The starting design is a 67-residue minibinder that lays its second and third helices against a largely helical face of its target, a DUF116 domain-containing protein from Clostridia.

Target sequence: MSKFVGISKDEIRKIFIKINNAYIYSKKYNLNSEDLIILIPHCIQNHNCKLKVTNDIDNCKKCGMCKINELLKLKGKYNVKVFVATGGTLARKIIIDNKPRAVIAVACERDLTSGVKDVKGISVLGVFNSRPYGPCLDTNINIKEIEKAIDFFTKK

Starting binder: NELEALEAEIYALLEQFPEEDEDEVEIAKTLVYRIMNDGGDEEAKKEILREIIELIRYVLADRRRQQ

The two are predicted to dock like this:
């Protein structure tokens, strides 16, 4: 039972995504790193940064002003693909073009809902971004949760 | 079979949601679709579908209290 009077739409979405993740974690995958992609919302980028990370996340200069630097470390450590998307249309295109077996979708509740809704036939694991209102400064991405998901999908 | 009965129950419950919750209903339908079409363990699927039913019933009860 929730302790507040009503269940918000965002809370309902969050709970369904948690149930989705619990089901995924109950399974075994043994994927290669090339079968896995990480999708990051554009709002993770510092709003003053003009680098075109949506074209290529490696355009980031690793200044440390946002969490994209940490995502690049994960990309290098695990040899996984990482993409920054500006919305559901681009996220869907990335999935169609790369044909992954699994997706780690990092988004605020609204953006993550859109990404999960549009994906069929592959496993999508959601990692919450707690900033639901468009461009973000100092977004609190749980890098450890992303790393846990990578380890889970790729472990033997 | 029981798995299909659980699926049917979920869809019946989802029909009781108002139009304003259509995005949440679509998320639930997508989740159920992926579970039903997955090659995973049948007992694990049943357990997850039962959890989804309990959540849906909880939300519907909450919506009635909002009236």
């Amino acid at each position: 039972m929730s302790k507040f009077v009503g269940i918000s739409k965002d809370e309902i979405r969050k709970i369904f995504i948690k149930i989705n993740n619990a089901y995924i974690y109950s399974k075994k995958y043994n994927l290669n790193s090339e079968d896995l992609i990480i999708l990051i919302p554009h709002c993770i980028q510092n709003h003053n940064c003009k680098l075109k990370v949506t074209n290529d996340i490696d355009n980031c200069k690793k200044c440390g002003m946002c969490k994209i630097n940490e995502l690049l470390k994960l990309k290098g450590k695990y040899n996984v693909k990482v993409f920054v998307a500006t919305g559901g249309t681009l996220a869907r295109k990335i999935i169609i073009d790369n044909k992954p077996r699994a997706v780690i979708a990092v988004a605020c509740e609204r953006d993550l809902t859109s990404g999960v809704k549009d994906v069929k036939g592959i496993s999508v694991l959601g990692v919450f971004n707690s900033r639901p209102y468009g461009p973000c400064l100092d977004t609190n991405i749980n890098i450890k949760e992303i790393e846990k998901a990578i380890d889970f999908f790729t472990k033997k | 079979n029981e798995l299909e009965a659980l699926e049917a129950e979920i869809y019946a419950l989802l029909e009781q949601f108002p139009e304003e919750d259509e995005d949440e209903v679509e998320i639930a339908k997508t989740l159920v679709y992926r579970i039903m079409n997955d090659g995973g363990d049948e007992e694990a699927k049943k357990e997850i579908l039962r959890e989804i039913i309990e959540l849906i019933r909880y939300v519907l009860a909450d919506r009635r209290r909002q009236q």

All structures and effects on binding here are computed, not measured, and each outcome reflects how a structure prediction rates the interface.

In the middle of the site, binder residues I27, A28, L31, I52 and L55 cover a hydrophobic patch around target F16 and I19. To one side, the binder's acidic stretch from E20 to E24 faces target K9 and R13. To the other, binder R34 hydrogen bonds to the target backbone, and binder D38 meets target Y23 and K27. The end of helix 3 follows the target loop around I7.

Each trial alters the running best, initially this design, and its changes are carried forward only if the outcome is favorable.

## Trial 1: K45L

Binder K45, in helix 3, rests against target Y23. Replacing it with leucine is computed to be unfavorable. Leucine still touches the ring, but binder L31 shifts from target I19 to F16, and binder D23 and I27 lose contact with target R13. The cost may come from this resettling of the wider interface.

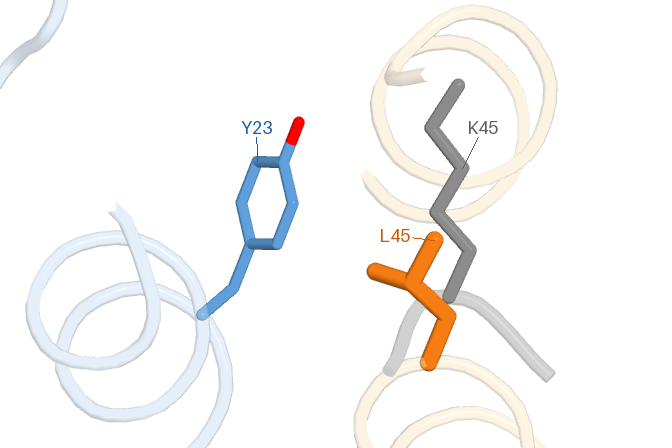
K45L beside target Y23, with the old side chain gray, the new one orange and target residues blue. These views use one predicted model apiece and draw its polar contacts as dashes; a bond that most other predictions lack is treated as absent in the text.

## Trial 2: E24K and E26R

Two glutamates in helix 2 become basic. Binder E24 forms salt bridges with target K9 and R13 and touches target I12, while binder E26 lies against target K117. The pair is computed to be strongly unfavorable, and no reliable bound arrangement emerges. Repulsion from the positive target surface is a likely cause, though the two changes cannot be judged separately.

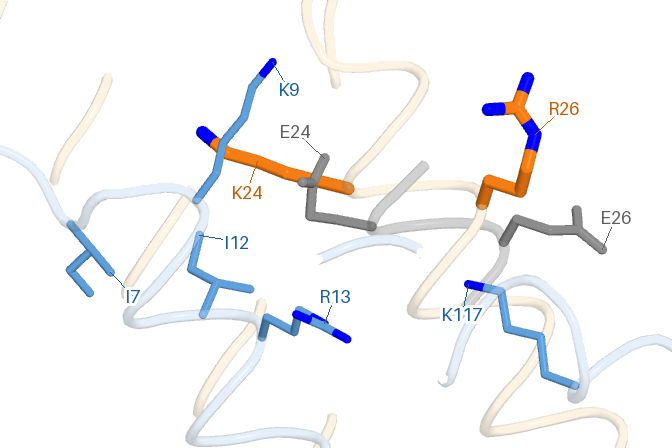
E24K and E26R with target I7, K9, I12, R13 and K117.

## Trial 3: R34A and D38Q

Binder R34, which hydrogen bonds to the backbone of target V116 and V119, becomes alanine. Binder D38, which hydrogen bonds to target Y23 and pairs with target K27, becomes glutamine. The result is computed to be highly unfavorable, leaving the binder's placement uncertain. Alanine has no side-chain donors and glutamine has no charge, so two polar anchors probably weaken at once.

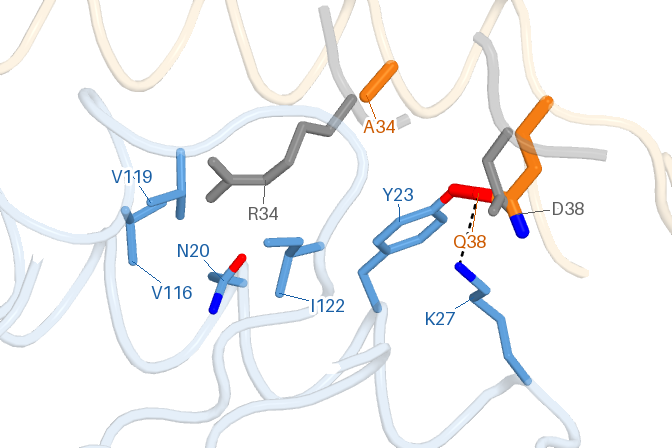
R34A and D38Q among target residues including Y23, K27, V116 and V119.

## Trial 4: I27A

From helix 2, binder I27 fits against target R13, F16 and T113. Trimming it to alanine is computed to be strongly unfavorable, and the complex is no longer predicted with confidence. This single change shows that the position matters, presumably because a methyl group cannot fill the space that isoleucine buries.

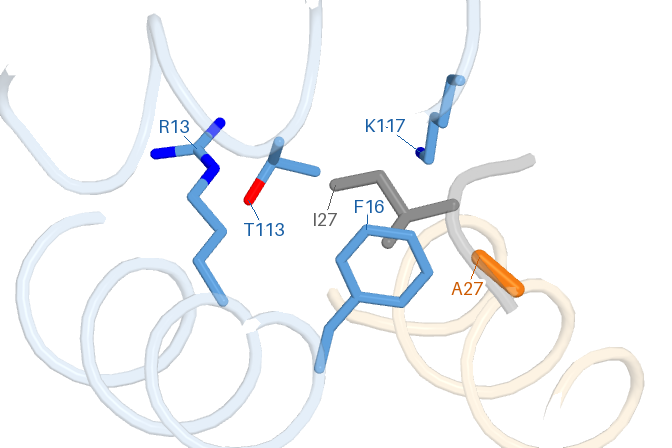
I27A with target R13, F16, T113 and K117.

## Trial 5: D21E

Binder D21 sits in the loop before helix 2 and forms a salt bridge with target K9. Lengthening it to glutamate is computed to be unfavorable. The new residue touches the lysine without pairing with its charge. Binder D23 also loses its bridge to target R13, and binder R34 its bond to target V116. Reach appears to matter here as well as charge.

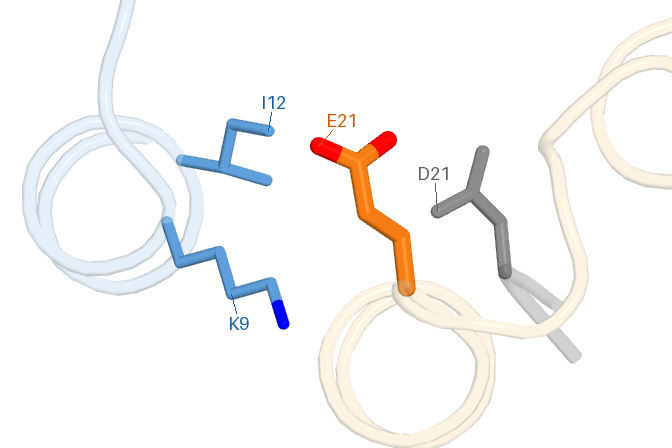
D21E near target K9 and I12.

## Trial 6: E24D and Y58R

Binder E24, the partner of target K9 and R13, is shortened to aspartate, and binder Y58, which leans on target I7 from helix 3, becomes arginine. Together they are computed to be very unfavorable. With no dependable structure to inspect, the cause could be the shorter acid, a charge placed beside a hydrophobic residue, or both.

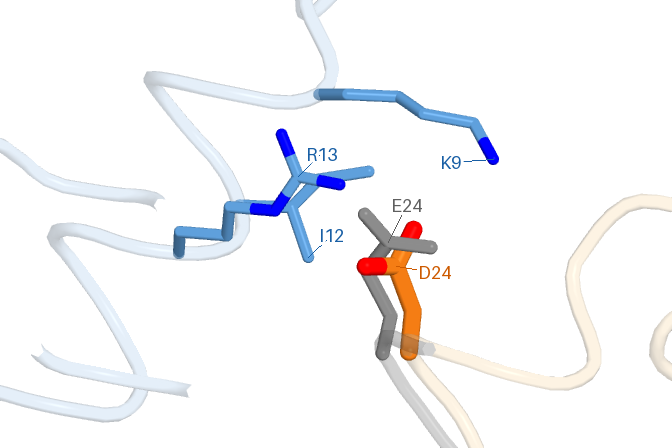
E24D with target K9, I12 and R13.

## Trial 7: D23E and L60V

Binder D23, salt bridged to target R13 from helix 2, becomes glutamate. Binder L60, in helix 3 with no consistent target contact, becomes valine. This combination is computed to be favorable, and both changes enter the running best.

The bridge persists and the valine makes no regular contact, while binder I48 replaces L31 against target I19. The longer acid may meet the arginine more comfortably, but neither change is tested alone.

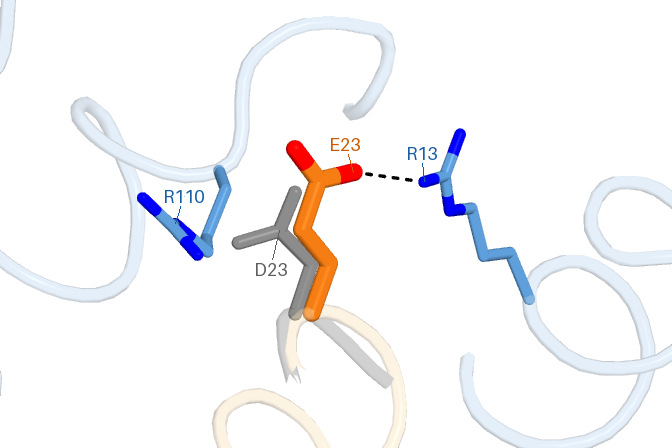
D23E with target R13 and R110, the old binder laid onto the new pose.

## Trial 8: Y58F

Phenylalanine removes the hydroxyl from binder Y58, the neighbor of target I7. The effect is computed to be about neutral, so tyrosine stays. The new ring makes the same contact, suggesting that the hydroxyl contributes little.

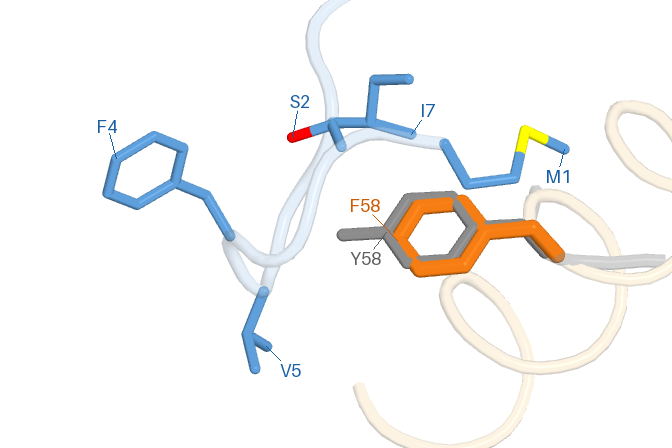
Y58F with target M1, S2, F4, V5 and I7.

## Trial 9: E26D

In the running best, binder E26 has no lasting contact with the target. Shortening it to aspartate is computed to be favorable, and the change is kept.

Aspartate only grazes target K117. Binder L31 takes back target I19 from binder I48, and binder E24 and I27 lose their packing against target R13. A short acid may suit the nearby lysine, but these contacts do not clearly explain the gain.

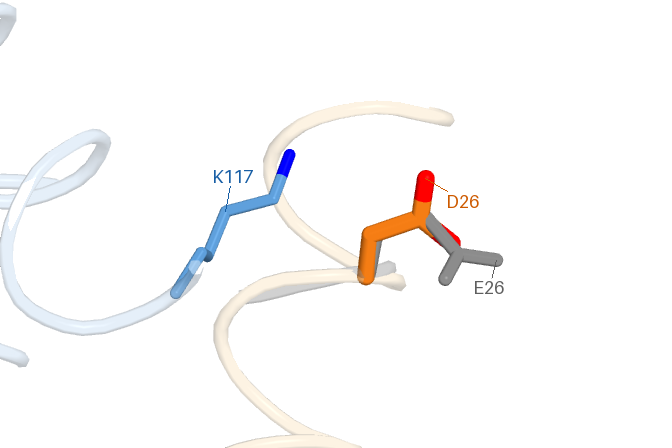
E26D beside target K117, the old binder laid onto the new pose.

## Trial 10: I27A and D41L

Binder I27, now touching target F16, T113 and K117, becomes alanine. Binder D41, a loop residue without a regular target partner, becomes leucine. The variant is computed to be strongly unfavorable. Alanine scarcely reaches target F16, leucine finds no partner, and binder I48 and E51 lose contact with target A22 and I19, respectively. Given trial 4, the missing isoleucine is the likelier cause.

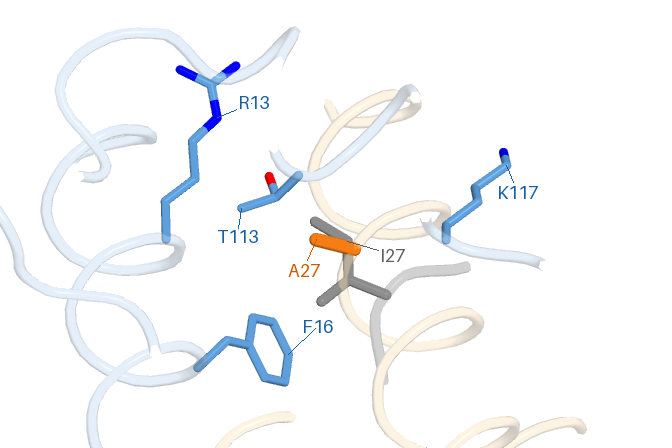
I27A with target R13, F16, T113 and K117.

## Trial 11: V25A and D41L

The loop change D41L is now paired with V25A in helix 2. Neither original residue consistently touches the target. The pair is computed to make little difference and is not kept. Both new residues stay out of the interface, although binder I27 and R34 gain contacts. This tolerance supports I27A as the main liability in trial 10.

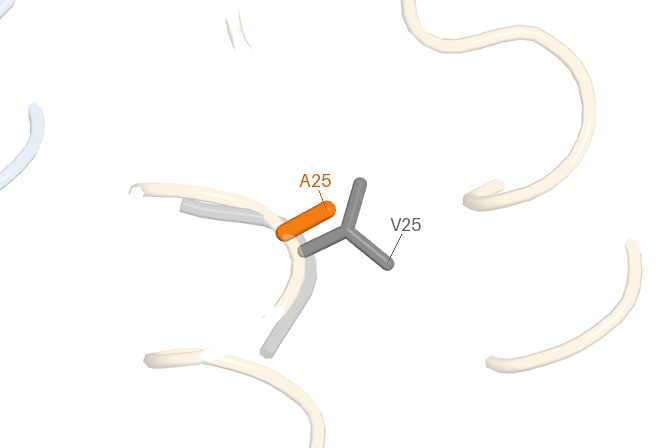
V25A, with no target residue close enough to be drawn.

## Trial 12: E24D and R34Q

Aspartate replaces binder E24, which bridges target K9 and R13, and glutamine replaces binder R34, which bonds to the backbone of target V116 and V119. These changes are computed to be highly unfavorable. Aspartate holds only target R13, glutamine just brushes target V116, and binder T30 leaves target K117. Both side chains seem too short for their former roles, though their shares of the loss are unknown.

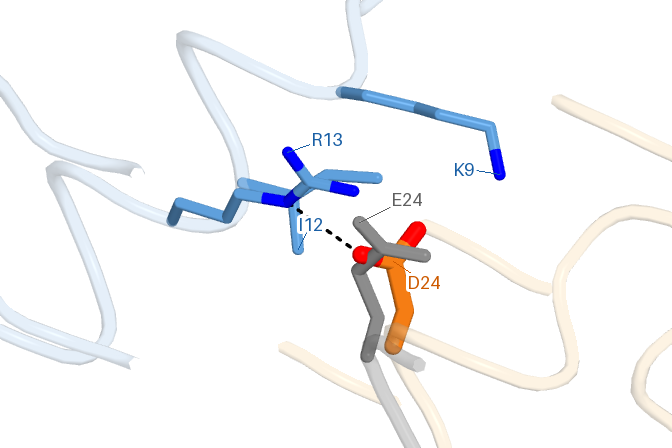
E24D facing target K9, I12 and R13.

## Trial 13: E24R and E51S

Binder E24 becomes arginine beside its partners, target K9 and R13. Binder E51, which lies on target I19 from helix 3, becomes serine. The outcome is computed to be strongly unfavorable, with no trustworthy placement of the binder. As in trial 2, charge reversal is a plausible cause, and the small serine may also give up useful packing.

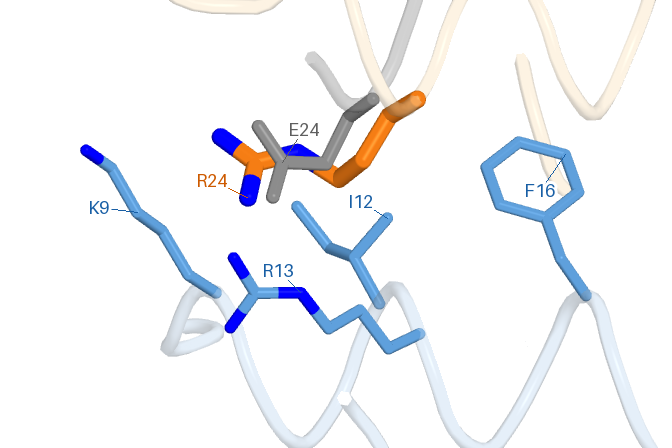
E24R with target K9, I12, R13 and F16.

## Trial 14: E24A and R34F

Nonpolar residues replace binder E24, with its bridges to target K9 and R13, and binder R34, with its bonds to target V116 and V119. The double change is computed to be very unfavorable, and the prediction gives no convincing complex. Neither new side chain can form a salt bridge or a conventional hydrogen bond, which probably loosens both flanks of the hydrophobic patch.

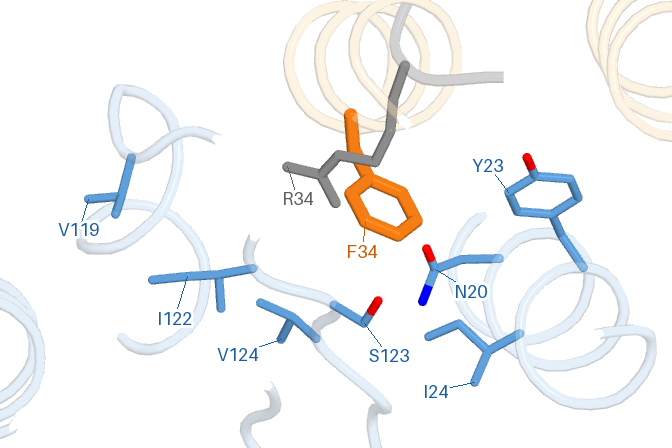
R34F among target residues including N20, Y23, V119, I122 and V124.

## Trial 15: E23R and R34M

Binder E23, paired with target R13, becomes arginine, while binder R34, bonded to the target backbone, becomes methionine. This pairing is computed to be strongly unfavorable. The new arginine puts positive charge close to target R13, and methionine settles against target V124 without the hydrogen bonds. Repulsion and lost bonding could each contribute, and the new nonpolar contact evidently does not compensate.

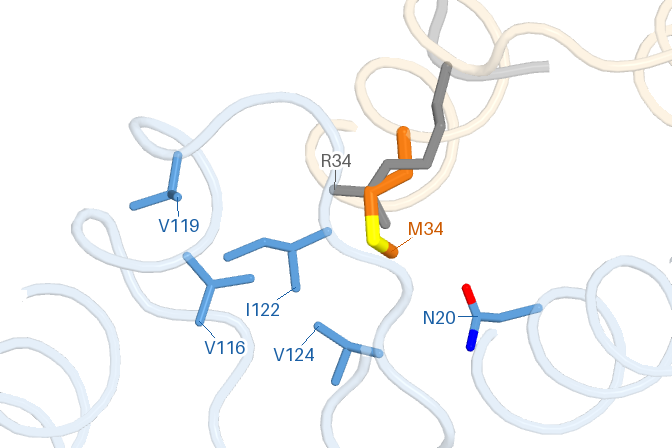
R34M with target N20, V116, V119, I122 and V124.

## Trial 16: E23P and I27V

Proline replaces binder E23, the partner of target R13, and valine replaces binder I27, which touches target F16, T113 and K117. The two are computed to be highly unfavorable.

Proline only skims target R13 and R110, and valine retains just target F16. Binder E20, D21 and E24 all lose their polar links to target K9. Proline may distort this end of helix 2, while the smaller valine probably leaves space unfilled.

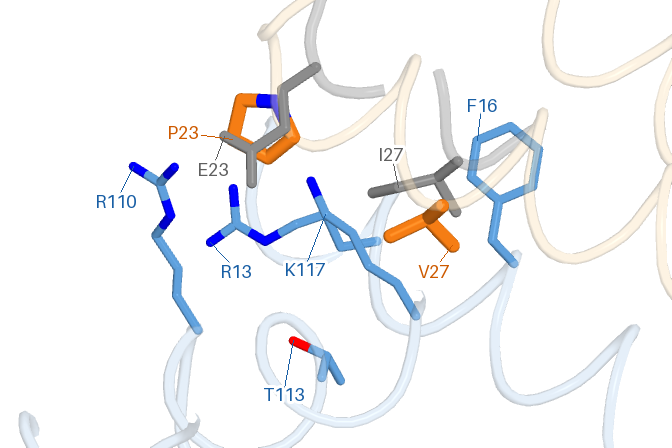
E23P and I27V with target R13, F16, R110, T113 and K117.

## Trial 17: R34N

Binder R34, bonded to the backbone of target V116 and V119, is changed alone. Asparagine here is computed to be unfavorable. It makes only glancing contact with target V116, V119, K120 and G121, and binder L31 loses target I19. Asparagine can donate hydrogen bonds, so arginine's advantage probably lies in its length and charged guanidinium group.

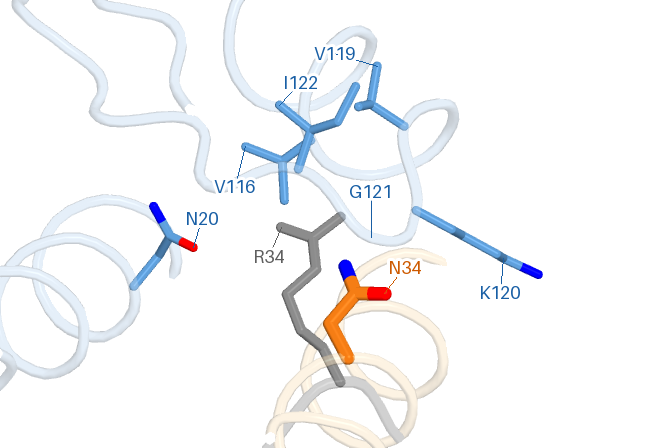
R34N near target residues including V116, V119, K120 and G121.

## Trial 18: E20D and I52F

Binder E20, whose loop backbone hydrogen bonds to target K9, becomes aspartate. Binder I52, resting on target I19 from helix 3, becomes phenylalanine. The changes are computed to be favorable, and both join the running best.

Aspartate keeps the backbone bond and adds a salt bridge to target K9. Phenylalanine spans target F16 and I19, while binder L31 moves onto the former and binder L55 onto the latter. Better charge pairing and fuller packing may both help, despite binder R63 now lying near the like charge of target K9. Neither change can be credited alone.

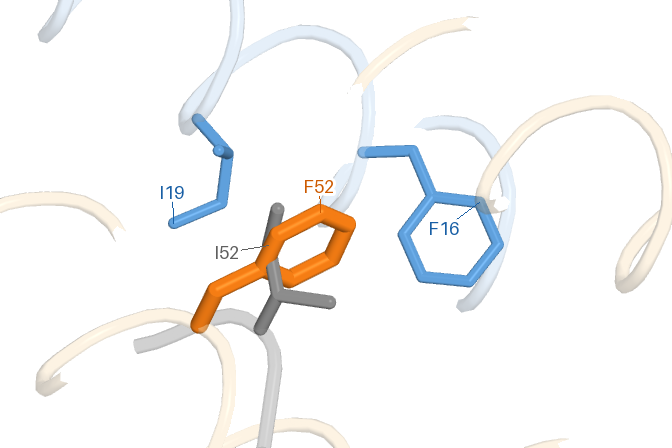
I52F with target F16 and I19.

## Trial 19: A28I and R34N

Binder A28, against target F16, grows to isoleucine. Binder R34, now bonded to the backbone of target V116, K117 and V119, becomes asparagine. The combination is computed to be unfavorable. Isoleucine touches target F16, but binder I27 no longer does, and asparagine hardly reaches target V116, K117 and V124. R34N was already costly alone, so the effect of A28I remains unresolved.

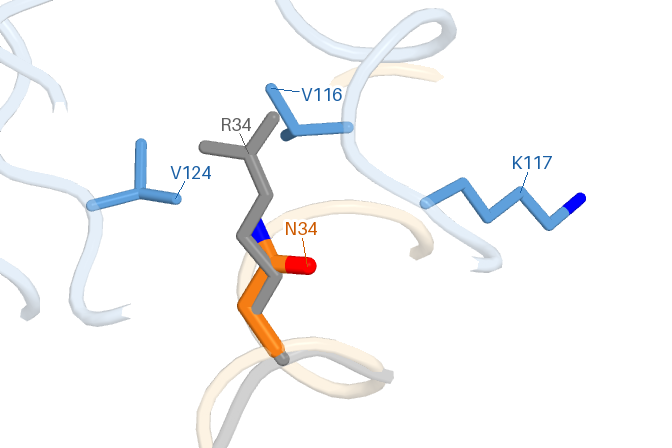
R34N with target V116, K117 and V124, the old binder laid onto the new pose.

## The final design

The overall best comes from trial 18 and carries E20D, D23E, E26D, I52F and L60V. Relative to the start, this set is computed to be strongly favorable, and its interface is predicted with confidence.

Final binder: NELEALEAEIYALLEQFPEDDEEEVDIAKTLVYRIMNDGGDEEAKKEILREFIELIRYVVADRRRQQ

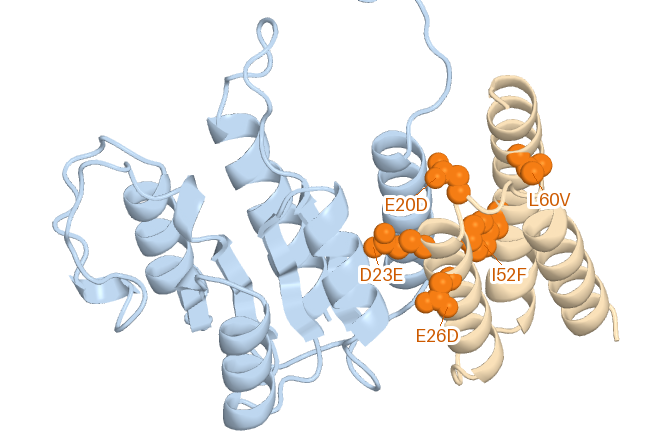
The final complex, with the target pale blue, the binder pale orange and side chains that differ from the start as orange spheres.

## What the target wants

The predictions favor a well-filled hydrophobic center. Binder position 27 is best served by isoleucine against target F16 and T113, and the best design adds phenylalanine at position 52 across target F16 and I19. Near target I7, either tyrosine or phenylalanine serves at binder position 58.

Around that center, they favor acids facing the target's basic residues: binder D20 and D21 at target K9, binder E23 at target R13, binder E24 between the two, and binder D26 at target K117. Length matters, with single changes supporting aspartate over glutamate at positions 21 and 26. Every variant lacking binder E24 fares far worse, although each also carries a second change.

On the other flank, the predictions favor arginine at binder position 34, long enough to hydrogen bond to the backbone of target V116, K117 and V119. Beside target Y23, lysine is preferred to leucine at binder position 45, and the best design retains binder D38 to pair with target K27.

For predicted binding, the changes to avoid are positive charges in the acidic stretch, a small residue at position 27, short or nonpolar replacements for binder R34 and, less certainly, proline at position 23.